Q: A phenylalanine on an exposed strand marks this site on a muconolactone isomerase domain-containing protein from Actinomycetota.

The target sequence is: MNSYMVVATFKDGVTQEEIRELIPAEQAQAKVLEEKGLLGVIKVAMPRRTVFIEAFAQDETDLASTIASLPLAKLWDLEFFATTPPAGTLPQ

The starting nanobody is: QVQLQESGGGLVQAGGSLRLSCAASGSFLDSESVGWYRQAPGKQREFVAISHGYVTLKAGSVKGRFTISRDNAKNTVYLQMNSLEPEDTAVYYCNVGRKSESYWGQGTQVTVSA

The predicted pose of the binder on its target:
Amino acid sequence: MNSYMVVATFKDGVTQEEIRELIPAEQAQAKVLEEKGLLGVIKVAMPRRTVFIEAFAQDETDLASTIASLPLAKLWDLEFFATTPPAGTLPQ
Amino acid sequence: QVQLQESGGGLVQAGGSLRLSCAASGSFLDSESVGWYRQAPGKQREFVAISHGYVTLKAGSVKGRFTISRDNAKNTVYLQMNSLEPEDTAVYYCNVGRKSESYWGQGTQVTVSA
Repeated sequence: MNSYMVVATFKDGVTQEEIRELIPAEQAQAKVLEEKGLLGVIKVAMPRRTVFIEAFAQDETDLASTIASLPLAKLWDLEFFATTPPAGTLPQ
Repeated sequence: QVQLQESGGGLVQAGGSLRLSCAASGSFLDSESVGWYRQAPGKQREFVAISHGYVTLKAGSVKGRFTISRDNAKNTVYLQMNSLEPEDTAVYYCNVGRKSESYWGQGTQVTVSA
């Protein structure tokens, strides 16, 4: 299982109403994925219209499938980074 | 069975653009995912971009310089590459499908000169 940080930026022209309409379905799906161990921490930076999503997958194809299952994904421009823990955070 | 053929590679100067094409042959209905990978000499194959349904996901390393798209009527996937740099030099492969099977093309060479 590989770790990823997904950077999701809302597309130009997406309105607050469009986002609000999808929130109940988004929260339901995000909970399902979290319970499966496929999502971790999610942080929102709304002045920059950006959502940071920690995700876990076997490879990038599975990652894309997981993110695509989120209702908000159709409103996002998406990029990702493969991640590892910082070197200085290992137990002593 | 699906066969994939990449085209559009070649030699280009830094700052230039190329458009890669991946044509699928045979009977291939709506693939859940189509994507592009690349492999530079002496390096492991790395992910570039994937289209899954109406969602696209790209590696942060290409920083918005590359755009994946598809034309389902032509059964073709494209990778538009802009602002090319020498570090983008690699063989580019398309990949189609997922679940228990995936299909790879033979690759197309992209060489970016300073």

How do they meet?

A: Every structure and binding effect here is computed, and none of these binders has been made or assayed. Numbering is sequential along each chain, with no antibody scheme.

That phenylalanine is target Phe80. Binder Lys58 and Gly60 form backbone hydrogen bonds with its strand, while Phe47 and Leu57 rest against it. Ile50 and His52, in the binder's CDR2 loop, cover a neighbouring target helix.

Q: What happens in the first trial, with I50E, T56E and A59I in CDR2?

A: The variant ranks worse than the start. Binder Ile50 originally contacts target Thr61 and Ala64, Thr56 grazes Leu78, and Ala59 meets Phe80. Afterwards the nanobody has no reliable placement. Burying a charge at position 50 may be costly, but the swaps cannot be separated.

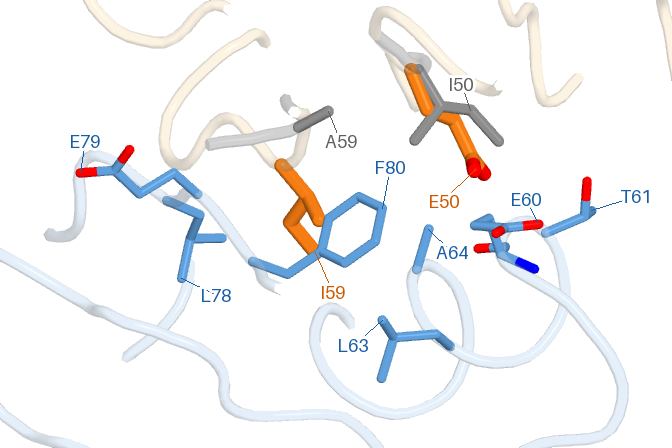
I50E and A59I are overlaid on the earlier pose near target Thr61, Ala64 and Phe80, with old side chains gray, new ones orange and target residues blue. Dashes in these pictures mark polar contacts in a single prediction; the text follows the consensus of the predictions, so the two can differ.

Q: And H52D and K58D in CDR2, with R98K in CDR3?

A: This also comes out behind in the prediction, with an uncertain binding position. In the starting design, His52 lies on target Ala64, Ser65 and Ala68, Lys58 pairs with the strand, and Arg98 brushes target Thr61. Aspartate may suit that uncharged helical patch poorly, and it generally disfavors strands.

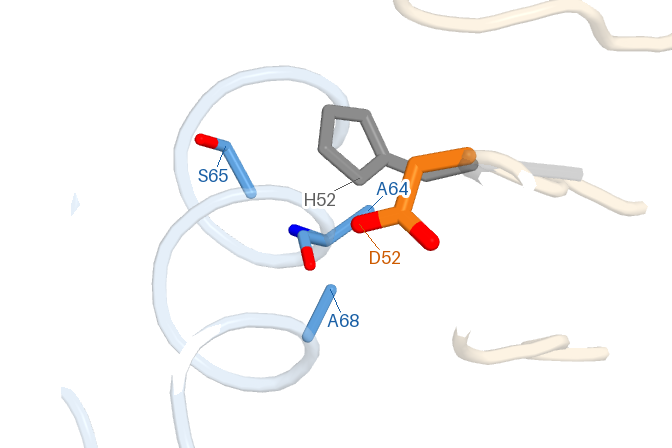
H52D is overlaid on the earlier pose beside target Ala64, Ser65 and Ala68.

Q: What does L57M in CDR2 do?

A: It is predicted to bind more tightly and becomes the current lead. Like leucine, methionine touches target Leu63, Ala64, Leu78 and Phe80, but it trades Glu79 for Ile67. Its flexible chain probably fits the greasy groove between helix and strand better, although binder Ala59 loses its packing against Phe80.

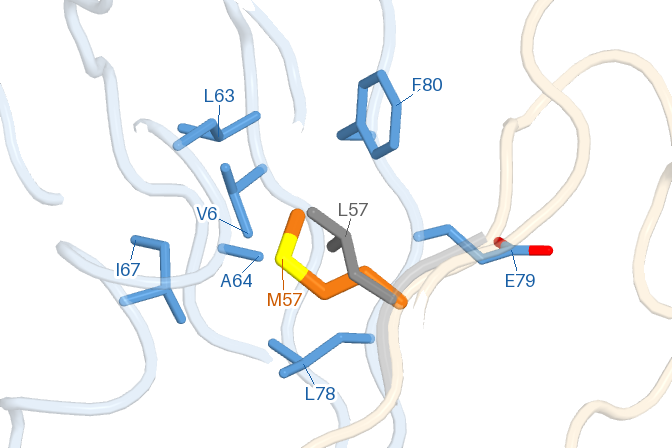
L57M is shown among target Leu63, Ala64, Ile67, Leu78 and Phe80.

Q: Suppose that lead takes V55W, T56L and M57I, all in CDR2?

A: The ranking is essentially unchanged, so none is kept. Where Val55 touches target Ala68, tryptophan adds Ala73 and Leu78, plus a hydrogen bond to Ala73's backbone. Position 56 still grazes Leu78. However, Ile57 lets go of the helix, and binder Lys58 loses its bond to Leu78. Gains and losses may cancel.

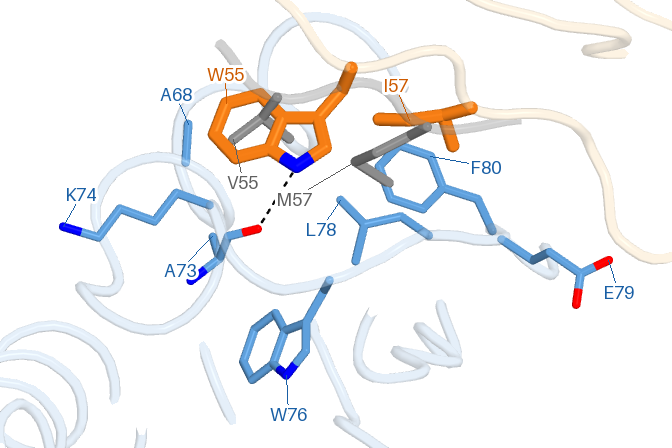
M57I and V55W appear with target Ala68, Ala73, Leu78 and Phe80.

Q: How about S33P in CDR1?

A: It ranks about level, and serine stays. Either residue contacts target Thr61. Binder His52 and Arg98 gain hydrogen bonds to target Ser65, and Arg98 forms a salt bridge with Asp62, yet these bring no clear predicted benefit.

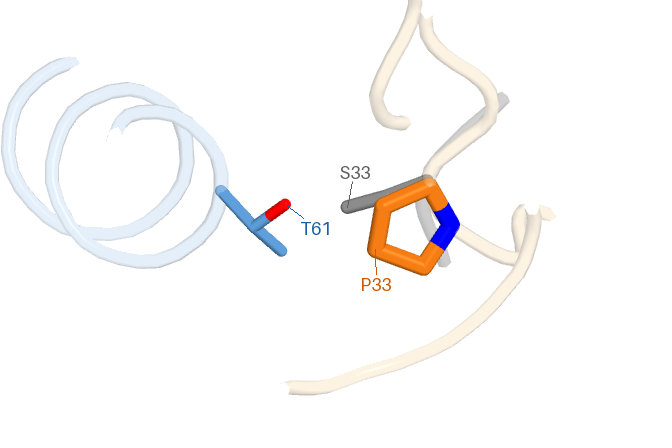
S33P is shown beside target Thr61.

Q: What follows from I50Y?

A: The modelled interface deteriorates. Isoleucine spans target Thr61 and Ala64, whereas tyrosine keeps only Ala64, and binder His52 loses Ala64 and Ser65. The ring may be too bulky to sit close to the helix.

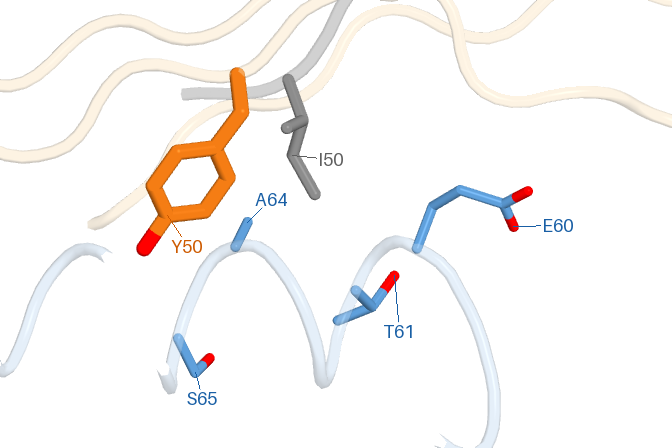
I50Y appears with target Glu60, Thr61, Ala64 and Ser65.

Q: And V55F alone?

A: It is expected to be a weaker binder. Valine rests on target Ala68, but the phenylalanine variant cannot be placed with confidence. Size alone is a doubtful explanation, since tryptophan is accommodated here alongside other swaps.

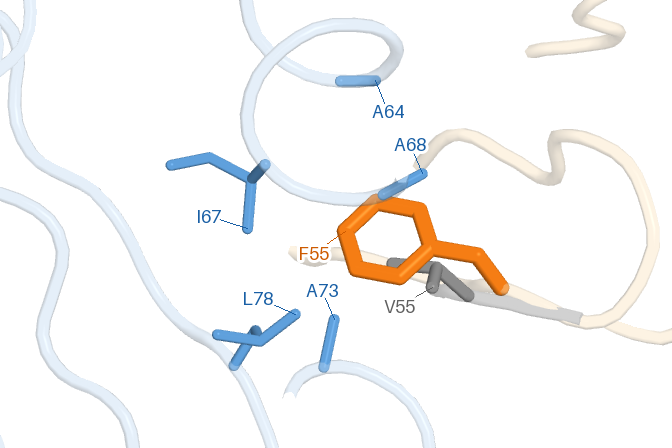
V55F is drawn near target Ile67, Ala68, Ala73 and Leu78.

Q: What if V55F comes with S33D and I50V?

A: That falls far behind the current lead in the prediction. The original residues contact target Thr61, Ala64 and Ala68, and their replacements yield no dependable complex. The larger drop suggests that one or both added swaps do further harm.

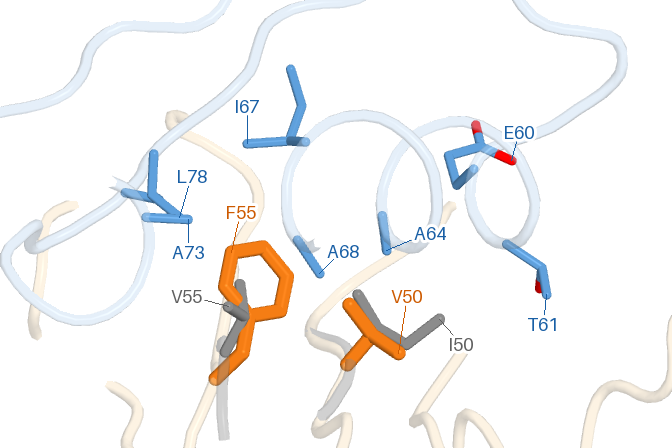
V55F and I50V are shown with target Thr61, Ala64, Ala68 and Ala73.

Q: How does Y54G in CDR2 fare?

A: The modelled interface improves greatly, making this the current lead. Tyrosine leans on target Lys74, while glycine has no consistent partner. Binder Met57 meanwhile exchanges target Leu63 for Ala68. Those contacts hardly explain so large a gain, but removing the ring or freeing the backbone may let the loop settle better.

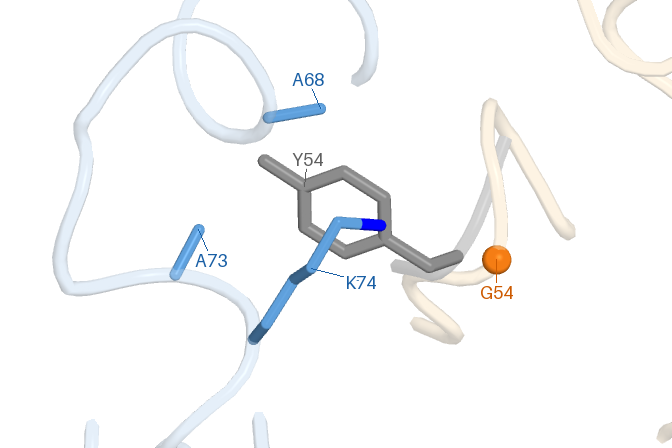
Y54G appears near target Ala68, Ala73 and Lys74.

Q: What about G53D and T56N in CDR2, with G97N in CDR3?

A: Together they come out ahead in the prediction, and all three join the current lead. Neither glycine has a lasting contact, whereas Asp53 makes a backbone hydrogen bond with target Lys74, and Asn97 touches and hydrogen-bonds to target Thr61. Position 56 still only skims Leu78. The new polar contacts plausibly help, though no swap is isolated.

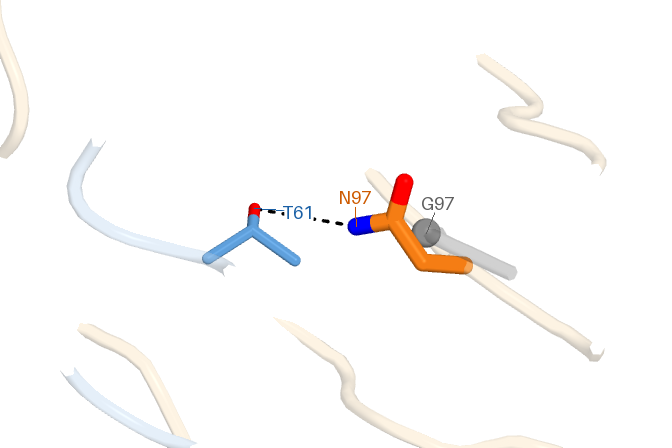
G97N is shown beside target Thr61.

Q: From there, what does I50M do?

A: It is predicted to bind more weakly. Methionine keeps target Thr61 but trades Ala64 for Glu60, and binder Met57 loses Ile67. A compact, branched side chain seems to sit better on this helix.

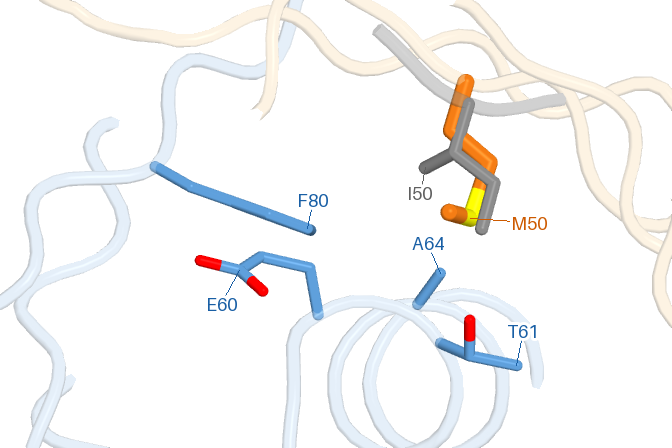
I50M is drawn with target Glu60, Thr61, Ala64 and Phe80.

Q: And A59L?

A: It ranks far worse. Alanine and leucine both merely brush target Phe80. Elsewhere, binder His52 loses target Ala68, while binder Met57 and Lys63 pick up Leu63 and Glu79 respectively. The extra bulk may tilt the nanobody, though the local contact offers no explanation.

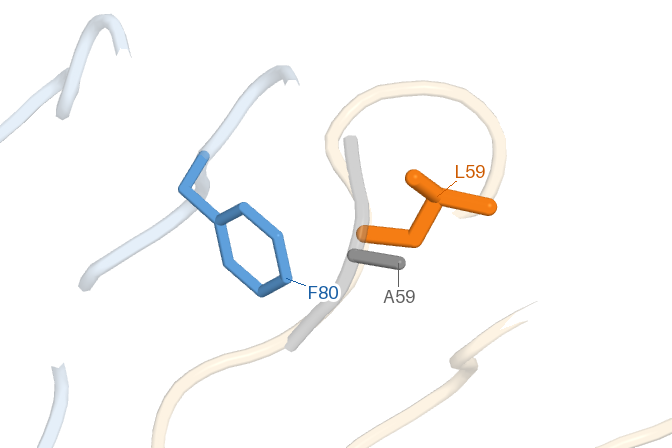
A59L appears next to target Phe80.

Q: What does I50V do by itself?

A: The result is expected to be a much weaker binder. Valine, just one carbon smaller, retains target Ala64 but loses Thr61, and binder His52 slips off Ala64. Isoleucine's extra reach apparently matters.

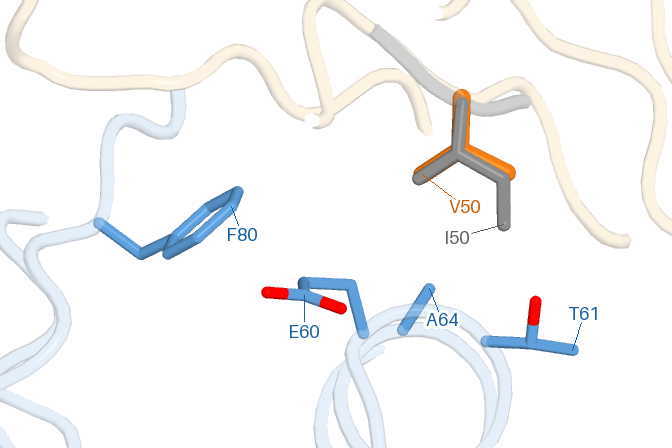
I50V is shown with target Glu60, Thr61, Ala64 and Phe80.

Q: How does M57I do as a single swap?

A: It comes out behind in the prediction. Isoleucine keeps target Ala64, Leu78 and Phe80 and adds Glu79, but gives up Ile67 and Ala68. It is probably too short to bridge the groove as methionine does.

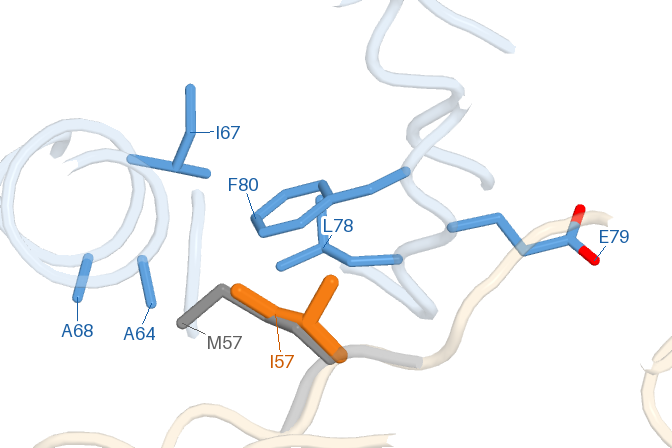
M57I appears among target Ala64, Ile67, Ala68, Leu78, Glu79 and Phe80.

Q: And M57F?

A: Phenylalanine ranks worse than methionine. Both touch target Ala64, Ile67, Ala68, Leu78 and Phe80, so the contacts do not account for the difference. A rigid ring may conform less well to the groove.

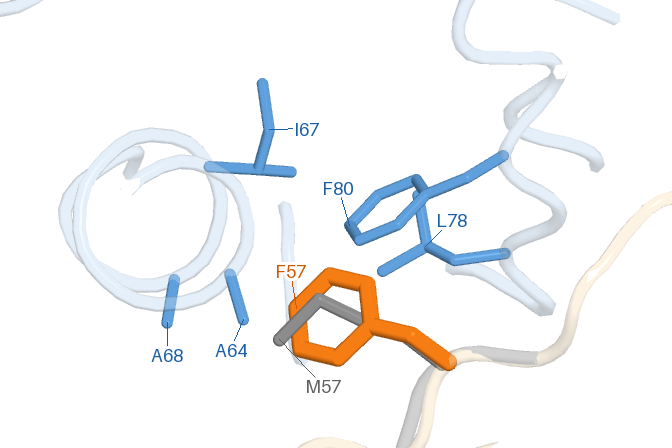
M57F is drawn among target Ala64, Ile67, Ala68, Leu78 and Phe80.

Q: What comes of the trial combining S33G, D53G and G54N?

A: The modelled interface deteriorates sharply. Position 33 loses its faint contact with target Thr61, position 53 loses its bond to Lys74, and position 54 grazes target Lys11 instead of Lys74. Binder Tyr37 gains a hydrogen bond to Thr61, but His52 and Met57 shed helix contacts. A reshaped CDR2 is plausible, though no one swap can be blamed.

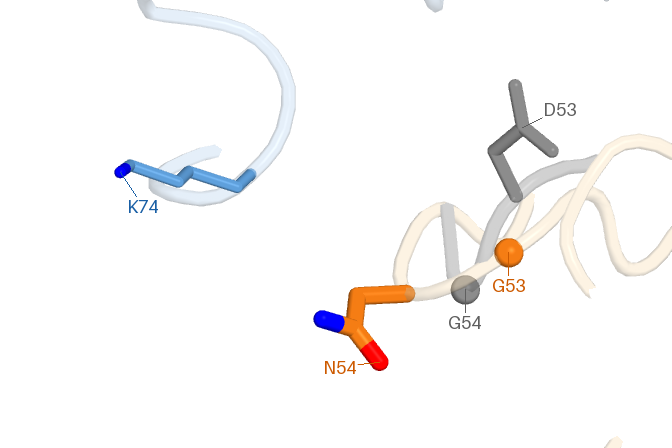
G54N and D53G are shown near target Lys74.

Q: What about V55T?

A: It is predicted to bind more weakly than the current lead. Valine now touches target Ala68 and Ala73, whereas threonine keeps only Ala68, and binder Met57 loses Ile67. The shapes are similar, so the hydroxyl probably suits this nonpolar patch less well than a methyl.

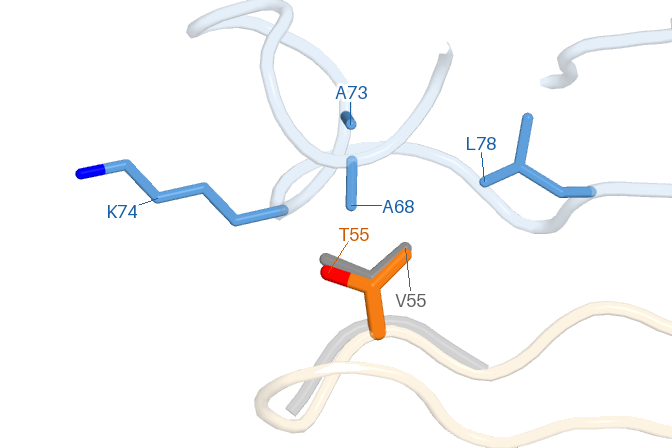
V55T appears with target Ala68, Ala73, Lys74 and Leu78.

Q: Which design is best overall?

A: The one carrying G53D, Y54G, T56N, L57M and G97N. It ranks far better than the start, and its interface is predicted with confidence.

Its sequence is: QVQLQESGGGLVQAGGSLRLSCAASGSFLDSESVGWYRQAPGKQREFVAISHDGVNMKAGSVKGRFTISRDNAKNTVYLQMNSLEPEDTAVYYCNVNRKSESYWGQGTQVTVSA

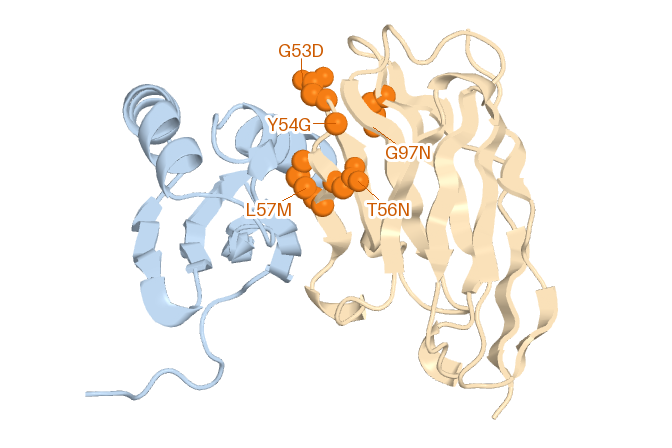
The final complex shows the target in pale blue and the binder in pale orange, with side chains changed from the start as orange spheres.

Q: So what does this target want from a binder?

A: The predictions favor closely fitted nonpolar side chains: flexible Met57 in the groove by target Ile67, Leu78 and Phe80, Ile50 across target Thr61 and Ala64, and Val55 on target Ala68 and Ala73. Binder Phe47, His52 and the backbone pairing of Lys58 and Gly60 persist around them, though none is probed alone. Glycine is strongly preferred to tyrosine at 54, and polar Asp53, Asn56 and Asn97 are favored as a set.

The predictions disfavor tyrosine, methionine or valine at 50, phenylalanine or threonine at 55, branched or aromatic residues at 57, and leucine at 59. Combinations that put acidic side chains at 50 or 52, against the target helix, also rank worse.